Researcher: The target is the DUF721 domain-containing protein from unclassified Candidatus Peregrinibacteria, possibly just one domain of it: MAFDPIQNFFPAAAQNLGFSKTFTSIQICHGFQKILPKMISTPESILNISAKSYSEKTLTLAVSSPLWAQEVTMRKEGIIRQMNADFGDEVIKKLKIELT

The starting minibinder is: SNITAEKVEKLEKKTLKLIEKILEKGEEGKKKGDKEMVEEAKRQLRMFRNQSKFVYGLLAEFLKKQGEEDVVKVVKRVMKTLEKRFEEVNEIIN

Predicted complex (target, then binder):
Amino acid sequence: MAFDPIQNFFPAAAQNLGFSKTFTSIQICHGFQKILPKMISTPESILNISAKSYSEKTLTLAVSSPLWAQEVTMRKEGIIRQMNADFGDEVIKKLKIELT
Amino acid sequence: SNITAEKVEKLEKKTLKLIEKILEKGEEGKKKGDKEMVEEAKRQLRMFRNQSKFVYGLLAEFLKKQGEEDVVKVVKRVMKTLEKRFEEVNEIIN
Repeated sequence: MAFDPIQNFFPAAAQNLGFSKTFTSIQICHGFQKILPKMISTPESILNISAKSYSEKTLTLAVSSPLWAQEVTMRKEGIIRQMNADFGDEVIKKLKIELT
Repeated sequence: SNITAEKVEKLEKKTLKLIEKILEKGEEGKKKGDKEMVEEAKRQLRMFRNQSKFVYGLLAEFLKKQGEEDVVKVVKRVMKTLEKRFEEVNEIIN
């Protein structure tokens, strides 16, 4: 579509309200939750890996064990590529992994 | 950030106007037998409903932290009104 006022309304509203960073963070974290089961087919992944935060093109993931940290690390570049493809822009430059 | 009840209510009116545009697209698709148009209206409704929940929820949280409880009440009422309309439109299109 050349123009979609419906798709752009709430991003613009968030900017006008001063929530652009917060809104973007939530959308990025939600986008990761959507791709996670596709990137790591092990069913338990959704219980042990979660998007914690997003800032400055860095997505921070919380993992429950070193094993899950290794699973994410092995797929780090693929995760970044898929997220950027889904968002149509270089929204993520770096994945940060935190053990919790 | 100078967010007033009036600004919230103005945002509500614009949100409702776009919900009606989605409904019009869905109804036009059904009238024309255009299944792709109907499915796009359904996708737009889901996306718009989700974005609406996020933005108004963030607005309510922000205003609560600022101690603007009267405006929080307005946001909560707006969220309720919008959810009812989203549900009505969803039933019409689906």

Modeller: However plausible they seem, all the structures and binding effects here are computed, not measured.

Researcher: With tyrosine in place of the binder's Phe48, does the variant bind less or more avidly than the starting design?

Modeller: Less avidly, by prediction. Phe48, on the second helix, lies against the target's Ile6, Phe9 and Phe10. The variant cannot be placed reliably, but this greasy patch may have no partner for the added hydroxyl.

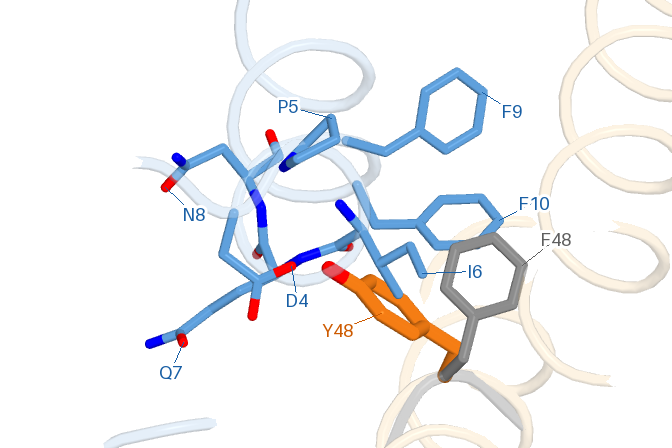
Tyrosine in place of Phe48, overlaid on the earlier pose near target Ile6, Phe9 and Phe10, with the old side chain gray, the new one orange and target residues blue. Only one of the repeated predictions is pictured each time, with dashes for its possible hydrogen bonds; the discussion ignores those that don't recur across predictions.

Researcher: Is histidine in place of Thr15 favourable or unfavourable for binding?

Modeller: Strongly unfavourable, the predictions say. Thr15, on the first helix, touches the target's Phe10. With histidine no dependable binding arrangement emerges; perhaps a ring is too bulky there.

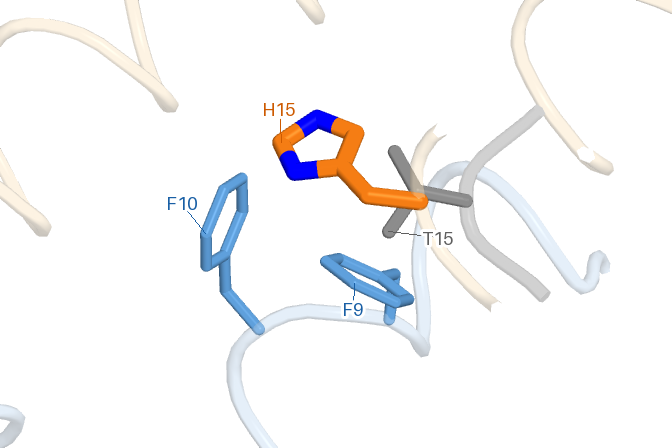
Histidine in place of Thr15, with target Phe9 and Phe10.

Researcher: Does combining phenylalanine in place of Leu11, arginine in place of Lys25, valine in place of Phe48 and tyrosine in place of Leu59 enhance binding?

Modeller: No, predicted binding falls sharply. Lys25 has no lasting target contact, but Leu11 meets the target's Phe9, Leu59 its Phe19, and Phe48 the patch around Ile6. Three hydrophobic contacts change at once and the pose becomes uncertain, so no single mutation can be blamed.

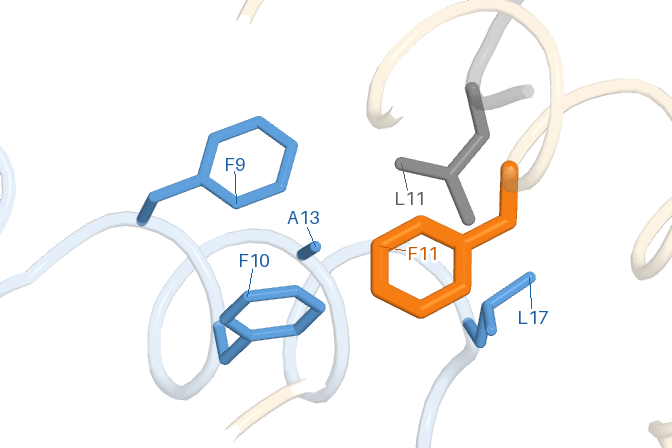
Phenylalanine in place of Leu11, with target Phe9, Phe10, Ala13 and Leu17.

Researcher: Does valine in place of Tyr56 improve recognition of the target?

Modeller: No, modelled recognition worsens. Tyr56, on the second helix, rests against the target's Phe10. Valine may be too short to reach that ring, though the variant's placement is too doubtful to tell.

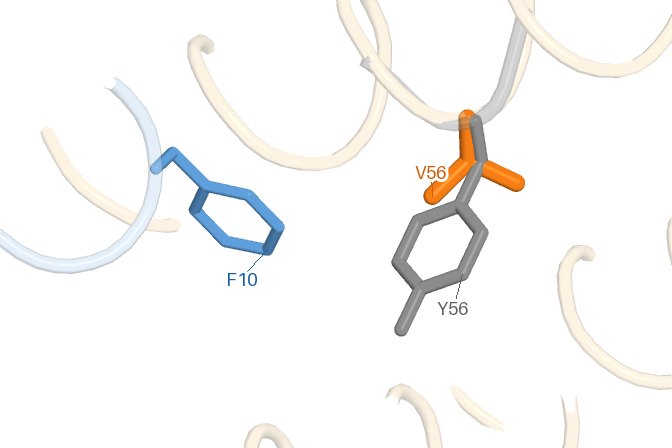
Valine in place of Tyr56, overlaid on the earlier pose beside target Phe10.

Researcher: Hypothetically, would methionine in place of Phe48 make binding worse or better?

Modeller: Worse, as computed, and again without a trustworthy pose. Methionine is hydrophobic but flexible and has no flat face. Taken with tyrosine, this suggests the target's Ile6, Phe9 and Phe10 prefer a plain aromatic ring.

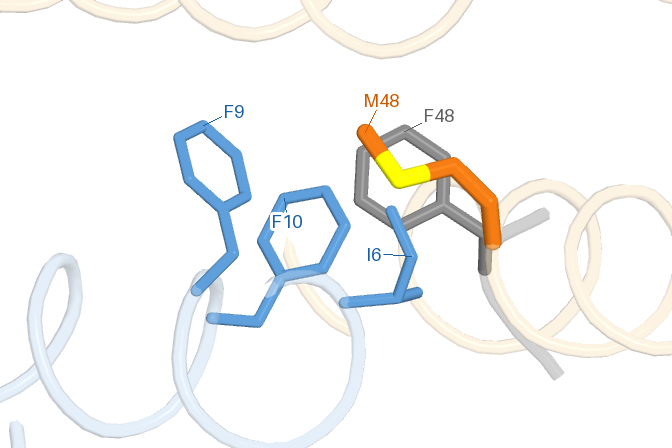
Methionine in place of Phe48, with target Ile6, Phe9 and Phe10.

Researcher: With tryptophan in place of Thr15, does the variant bind less or more avidly?

Modeller: Far less avidly, according to the prediction. Threonine's contact with the target's Phe10 gives way to no clear arrangement. Histidine and tryptophan differ in polarity but are both larger than threonine, so crowding is a plausible shared cause.

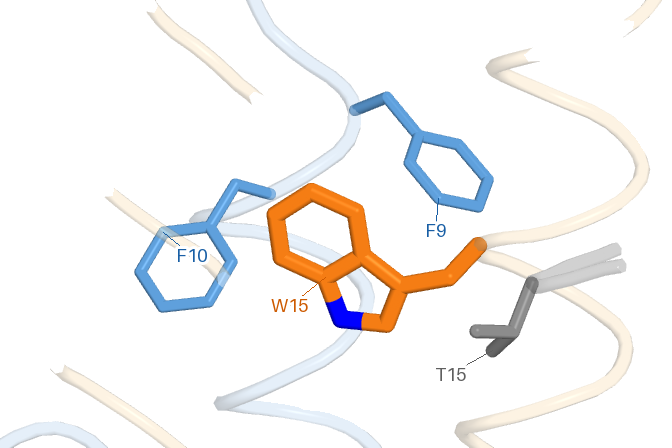
Tryptophan in place of Thr15, with target Phe9 and Phe10.

Researcher: Is phenylalanine in place of Leu18 favourable or unfavourable?

Modeller: It is predicted to be strongly favourable, and this variant becomes the running best. Leu18, on the first helix, touches the target's Phe9; the ring reaches Ile6 as well, probably covering that hydrophobic patch more fully.

The pose also shifts. The binder's Asn2 gains a hydrogen bond to the backbone of the target's Gly18, and both Asn2 and Ile3 meet its Phe19. Meanwhile the binder's Ile3, Leu11 and Thr15 leave the target's Leu17, Phe9 and Phe10, respectively. The benefit may therefore extend beyond the ring itself.

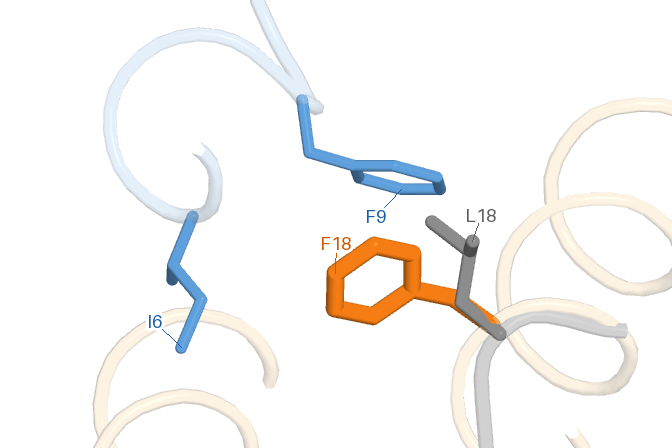
Phenylalanine in place of Leu18, with target Ile6 and Phe9 and the old binder overlaid on the new pose.

Researcher: Does leucine in place of Phe62 enhance binding?

Modeller: No, it greatly reduces predicted binding. In the current pose Phe62, on the second helix, spans the target's Thr22 and Ile26, whereas leucine reaches only Ile26. The binder's Lys25 picks up the target's Ala2, but the Asn2 hydrogen bond to the target's Gly18 disappears.

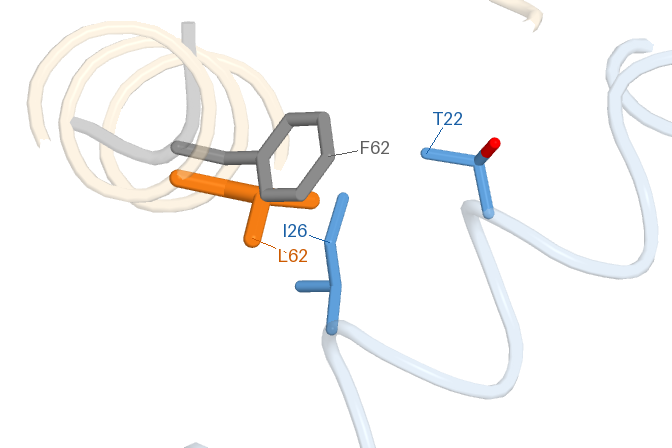
Leucine in place of Phe62, with target Thr22 and Ile26.

Researcher: Does phenylalanine in place of Gln51 improve recognition?

Modeller: No, computed recognition is much worse. Both side chains touch the target's Ile6 and Phe10 from the second helix, so the contacts don't explain it. A rigid ring may simply fit badly.

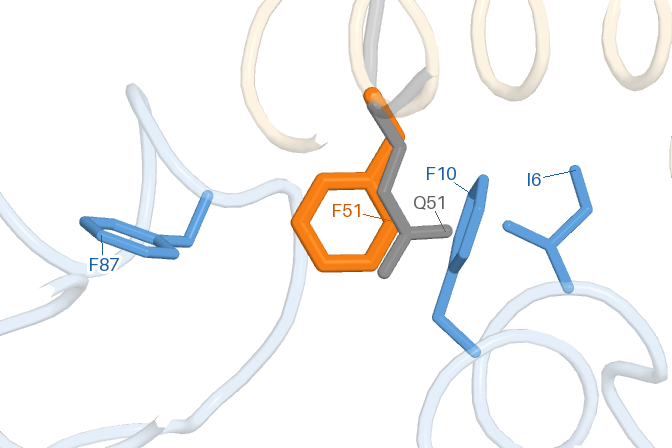
Phenylalanine in place of Gln51, with target Ile6, Phe10 and Phe87 and the old binder overlaid on the new pose.

Researcher: Would leucine in place of Gln51 make binding worse or better?

Modeller: Better, by prediction, so Leu51 joins Phe18 in the running best. Its target partners remain Ile6 and Phe10. Leucine presumably suits them because it replaces a polar amide with hydrocarbon while avoiding phenylalanine's bulk.

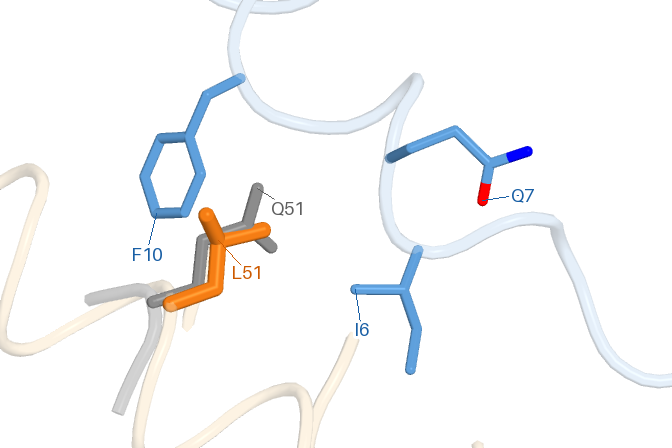
Leucine in place of Gln51, with target Ile6, Gln7 and Phe10.

Researcher: Take aspartate in place of Lys7, aspartate in place of Glu28, glutamate in place of Leu51 and phenylalanine in place of Leu58. Does that variant bind less or more avidly than the running best?

Modeller: Far less avidly, as modelled. Asp7 stays beside the target's Phe19 but lacks lysine's hydrogen bond to the Leu17 backbone; a carboxylate cannot donate one. Glu51 brings charge to the target's Phe10 and loses Ile6. Phe58 keeps the target's Ile26 and His30, while Asp28 only grazes its Met1. The binder's Asn2 also loses its hydrogen bonds to the target's Gly18 and Thr22. The new charges at 7 and 51 are suspects, but neither is isolated.

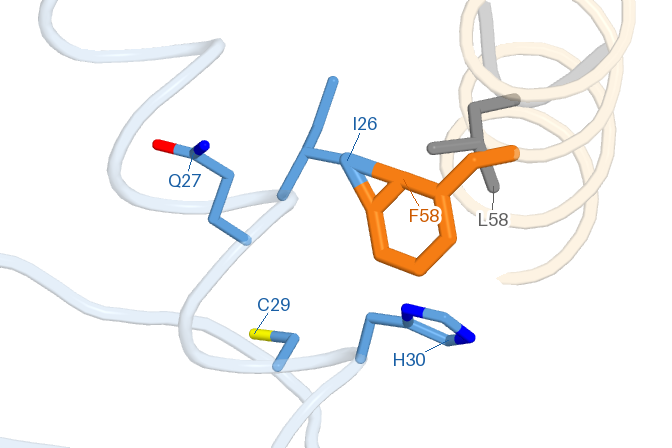
Phenylalanine in place of Leu58, with target Ile26, Gln27, Cys29 and His30.

Researcher: Is phenylalanine in place of Val55 favourable or unfavourable?

Modeller: Strongly unfavourable in this prediction. Val55, on the second helix, touches the target's Phe10 and Phe23; the ring adds Ala13, Ala14, Leu17 and Phe19. However, the pose shifts and the binder's Asn2 loses its hold on the target's Gly18, Phe19 and Thr22. In these surroundings, the extra contacts seem to come at the cost of the overall fit.

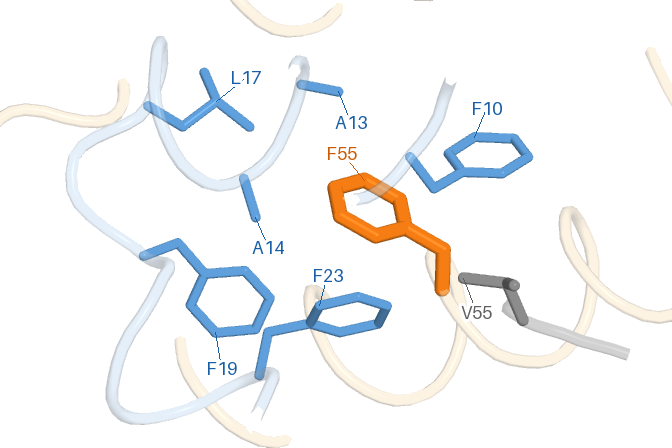
Phenylalanine in place of Val55, with target Phe10, Ala13, Ala14, Leu17, Phe19 and Phe23.

Researcher: Does methionine in place of Leu58 enhance binding?

Modeller: No, it reduces predicted binding. Leu58, on the second helix, lies against the target's Ile26 and His30. Methionine keeps both and adds Gln27, so the contacts don't account for the decline. Ordering a more flexible side chain may carry a cost.

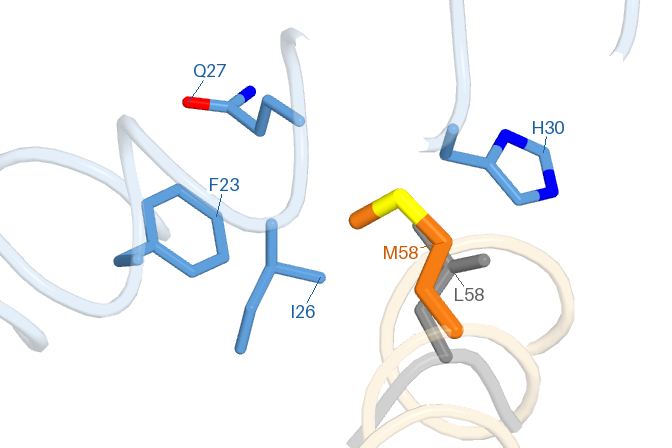
Methionine in place of Leu58, with target Phe23, Ile26, Gln27 and His30.

Researcher: Does recognition improve with alanine in place of Lys10, isoleucine in place of Leu11, leucine in place of Phe48 and aspartate in place of Leu51?

Modeller: No, it is expected to worsen greatly. In the running best, Lys10 and Leu11 flank the target's Leu17, while Phe48 and Leu51 cover its Ile6. The variant has no reliable pose. Losing a ring and adding charge at a hydrophobic patch could both hurt, but their effects can't be separated.

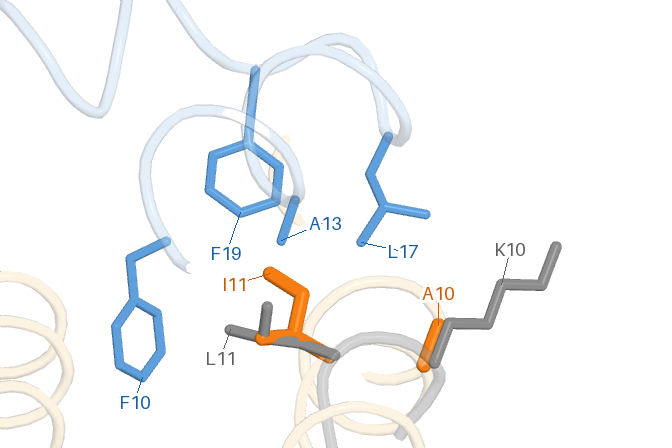
Isoleucine in place of Leu11 and alanine in place of Lys10, with target Phe10, Ala13, Leu17 and Phe19.

Researcher: Would tyrosine in place of Leu11, leucine in place of Glu24, serine in place of Phe48 and asparagine in place of Leu58 make binding worse or better?

Modeller: Much worse, by prediction, with the placement unresolved. Glu24 has no regular target partner. The other three mutations put polar groups where the binder covered the target's Phe10 and Leu17, Ile6 and Phe9, and Ile26 and His30. Together they probably leave too little hydrophobic surface.

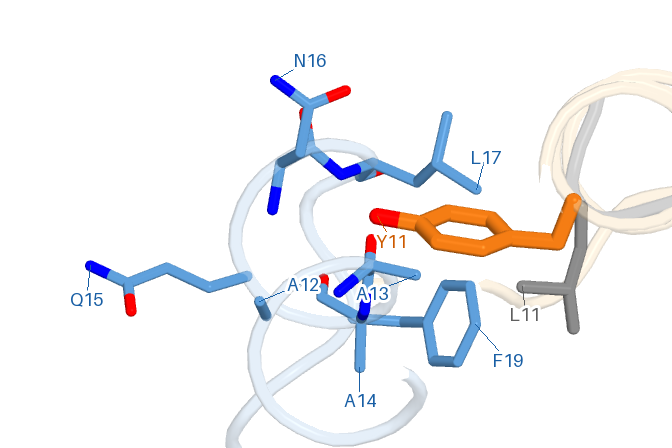
Tyrosine in place of Leu11, overlaid on the earlier pose near target Ala13, Leu17 and Phe19.

Researcher: With glycine in place of Phe62, does the variant bind less or more avidly?

Modeller: Less avidly, as computed. Without a side chain, it loses the target's Thr22 and only brushes Ile26, although the binder's Met37 gains the target's Met1. The penalty is milder than with leucine, so size alone cannot explain this position.

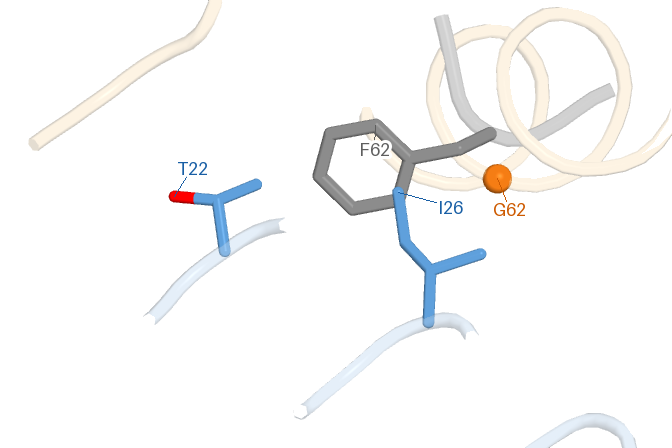
Glycine in place of Phe62, with target Thr22 and Ile26.

Researcher: Is glutamate in place of Phe62 favourable or unfavourable?

Modeller: Strongly unfavourable, the model predicts. Glutamate sets a charge beside the target's Ile26 and loses Thr22, and the binder's Asn2 releases the target's Gly18, Phe19 and Thr22. All three replacements lose Thr22, suggesting that the ring's reach matters.

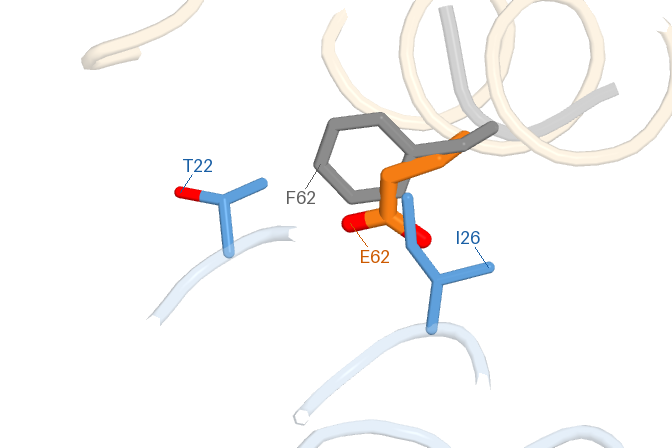
Glutamate in place of Phe62, with target Thr22 and Ile26.

Researcher: Does combining glutamine in place of Lys7, leucine in place of Lys14, phenylalanine in place of Val55 and phenylalanine in place of Tyr56 enhance binding?

Modeller: Yes, it enhances predicted binding, and all four are carried forward. On the first helix, Gln7 keeps the target's Phe19 and the hydrogen bond to its Leu17 backbone, adding another to the Gly18 backbone. Leu14 offers the target's Phe9 and Leu17 an uncharged surface. On the second helix, Phe56 still meets the target's Phe10, and Phe55 touches just Phe10 and Phe23, as valine did.

The binder's Asn2 loses its contacts, but the Ile3 backbone now hydrogen-bonds to the target's Thr22, and Leu11 and Leu59 gain the target's Phe19 and Ile26, respectively. No single mutation earns the credit. Phe55 was predicted to be harmful alone, so its effect may depend on its neighbours.

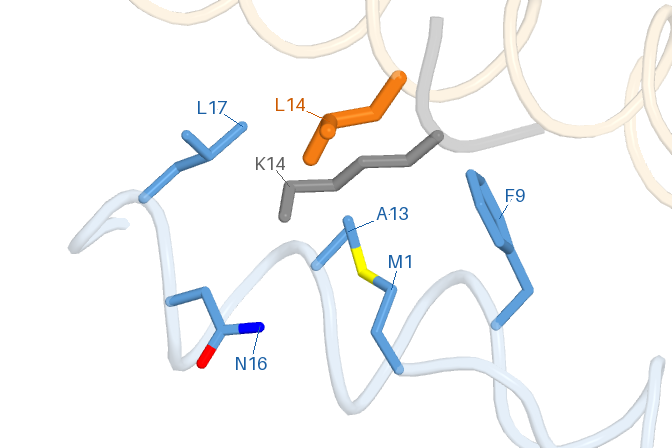
Leucine in place of Lys14, with target Phe9, Ala13, Asn16 and Leu17.

Researcher: Which design comes out best overall?

Modeller: That last variant, with Gln7, Leu14, Phe18, Leu51, Phe55 and Phe56. Its interface is confidently modelled, and it is predicted to bind far better than the starting design: SNITAEQVEKLEKLTLKFIEKILEKGEEGKKKGDKEMVEEAKRQLRMFRNLSKFFFGLLAEFLKKQGEEDVVKVVKRVMKTLEKRFEEVNEIIN

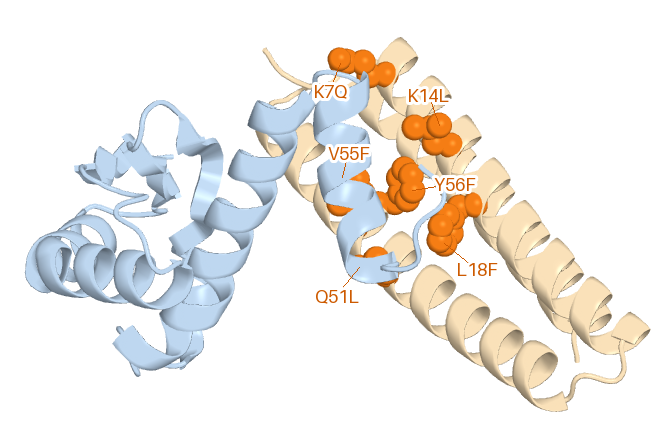
The final complex, with the target pale blue, the binder pale orange and side chains that differ from the start as orange spheres.

Researcher: What does this target want from a binder?

Modeller: The predictions favour close-fitting hydrophobic cover over its helices. Around the target's Ile6, Phe9 and Phe10, that means phenylalanine at binder positions 18 and 48, leucine at 51, a small residue at 15 and an aromatic ring at 56. The binder's Leu11 and Leu14 extend that cover to the target's Leu17, while Phe55 is supported only alongside its accompanying mutations.

Around the target's Ile26, the predictions favour the binder's Leu58 and Phe62. At the edges, hydrogen bonds run to the target's backbone: from Gln7 to Leu17 and Gly18, from Lys65 to Ala51, and from Gln66 to Lys52, though those last two binder positions were never varied.

They disfavour rings at binder positions 15 and 51, replacing Phe48 or Phe62 and, less certainly, putting charged or polar groups against the hydrophobic patches. Additional contacts alone are no guarantee of better predicted binding.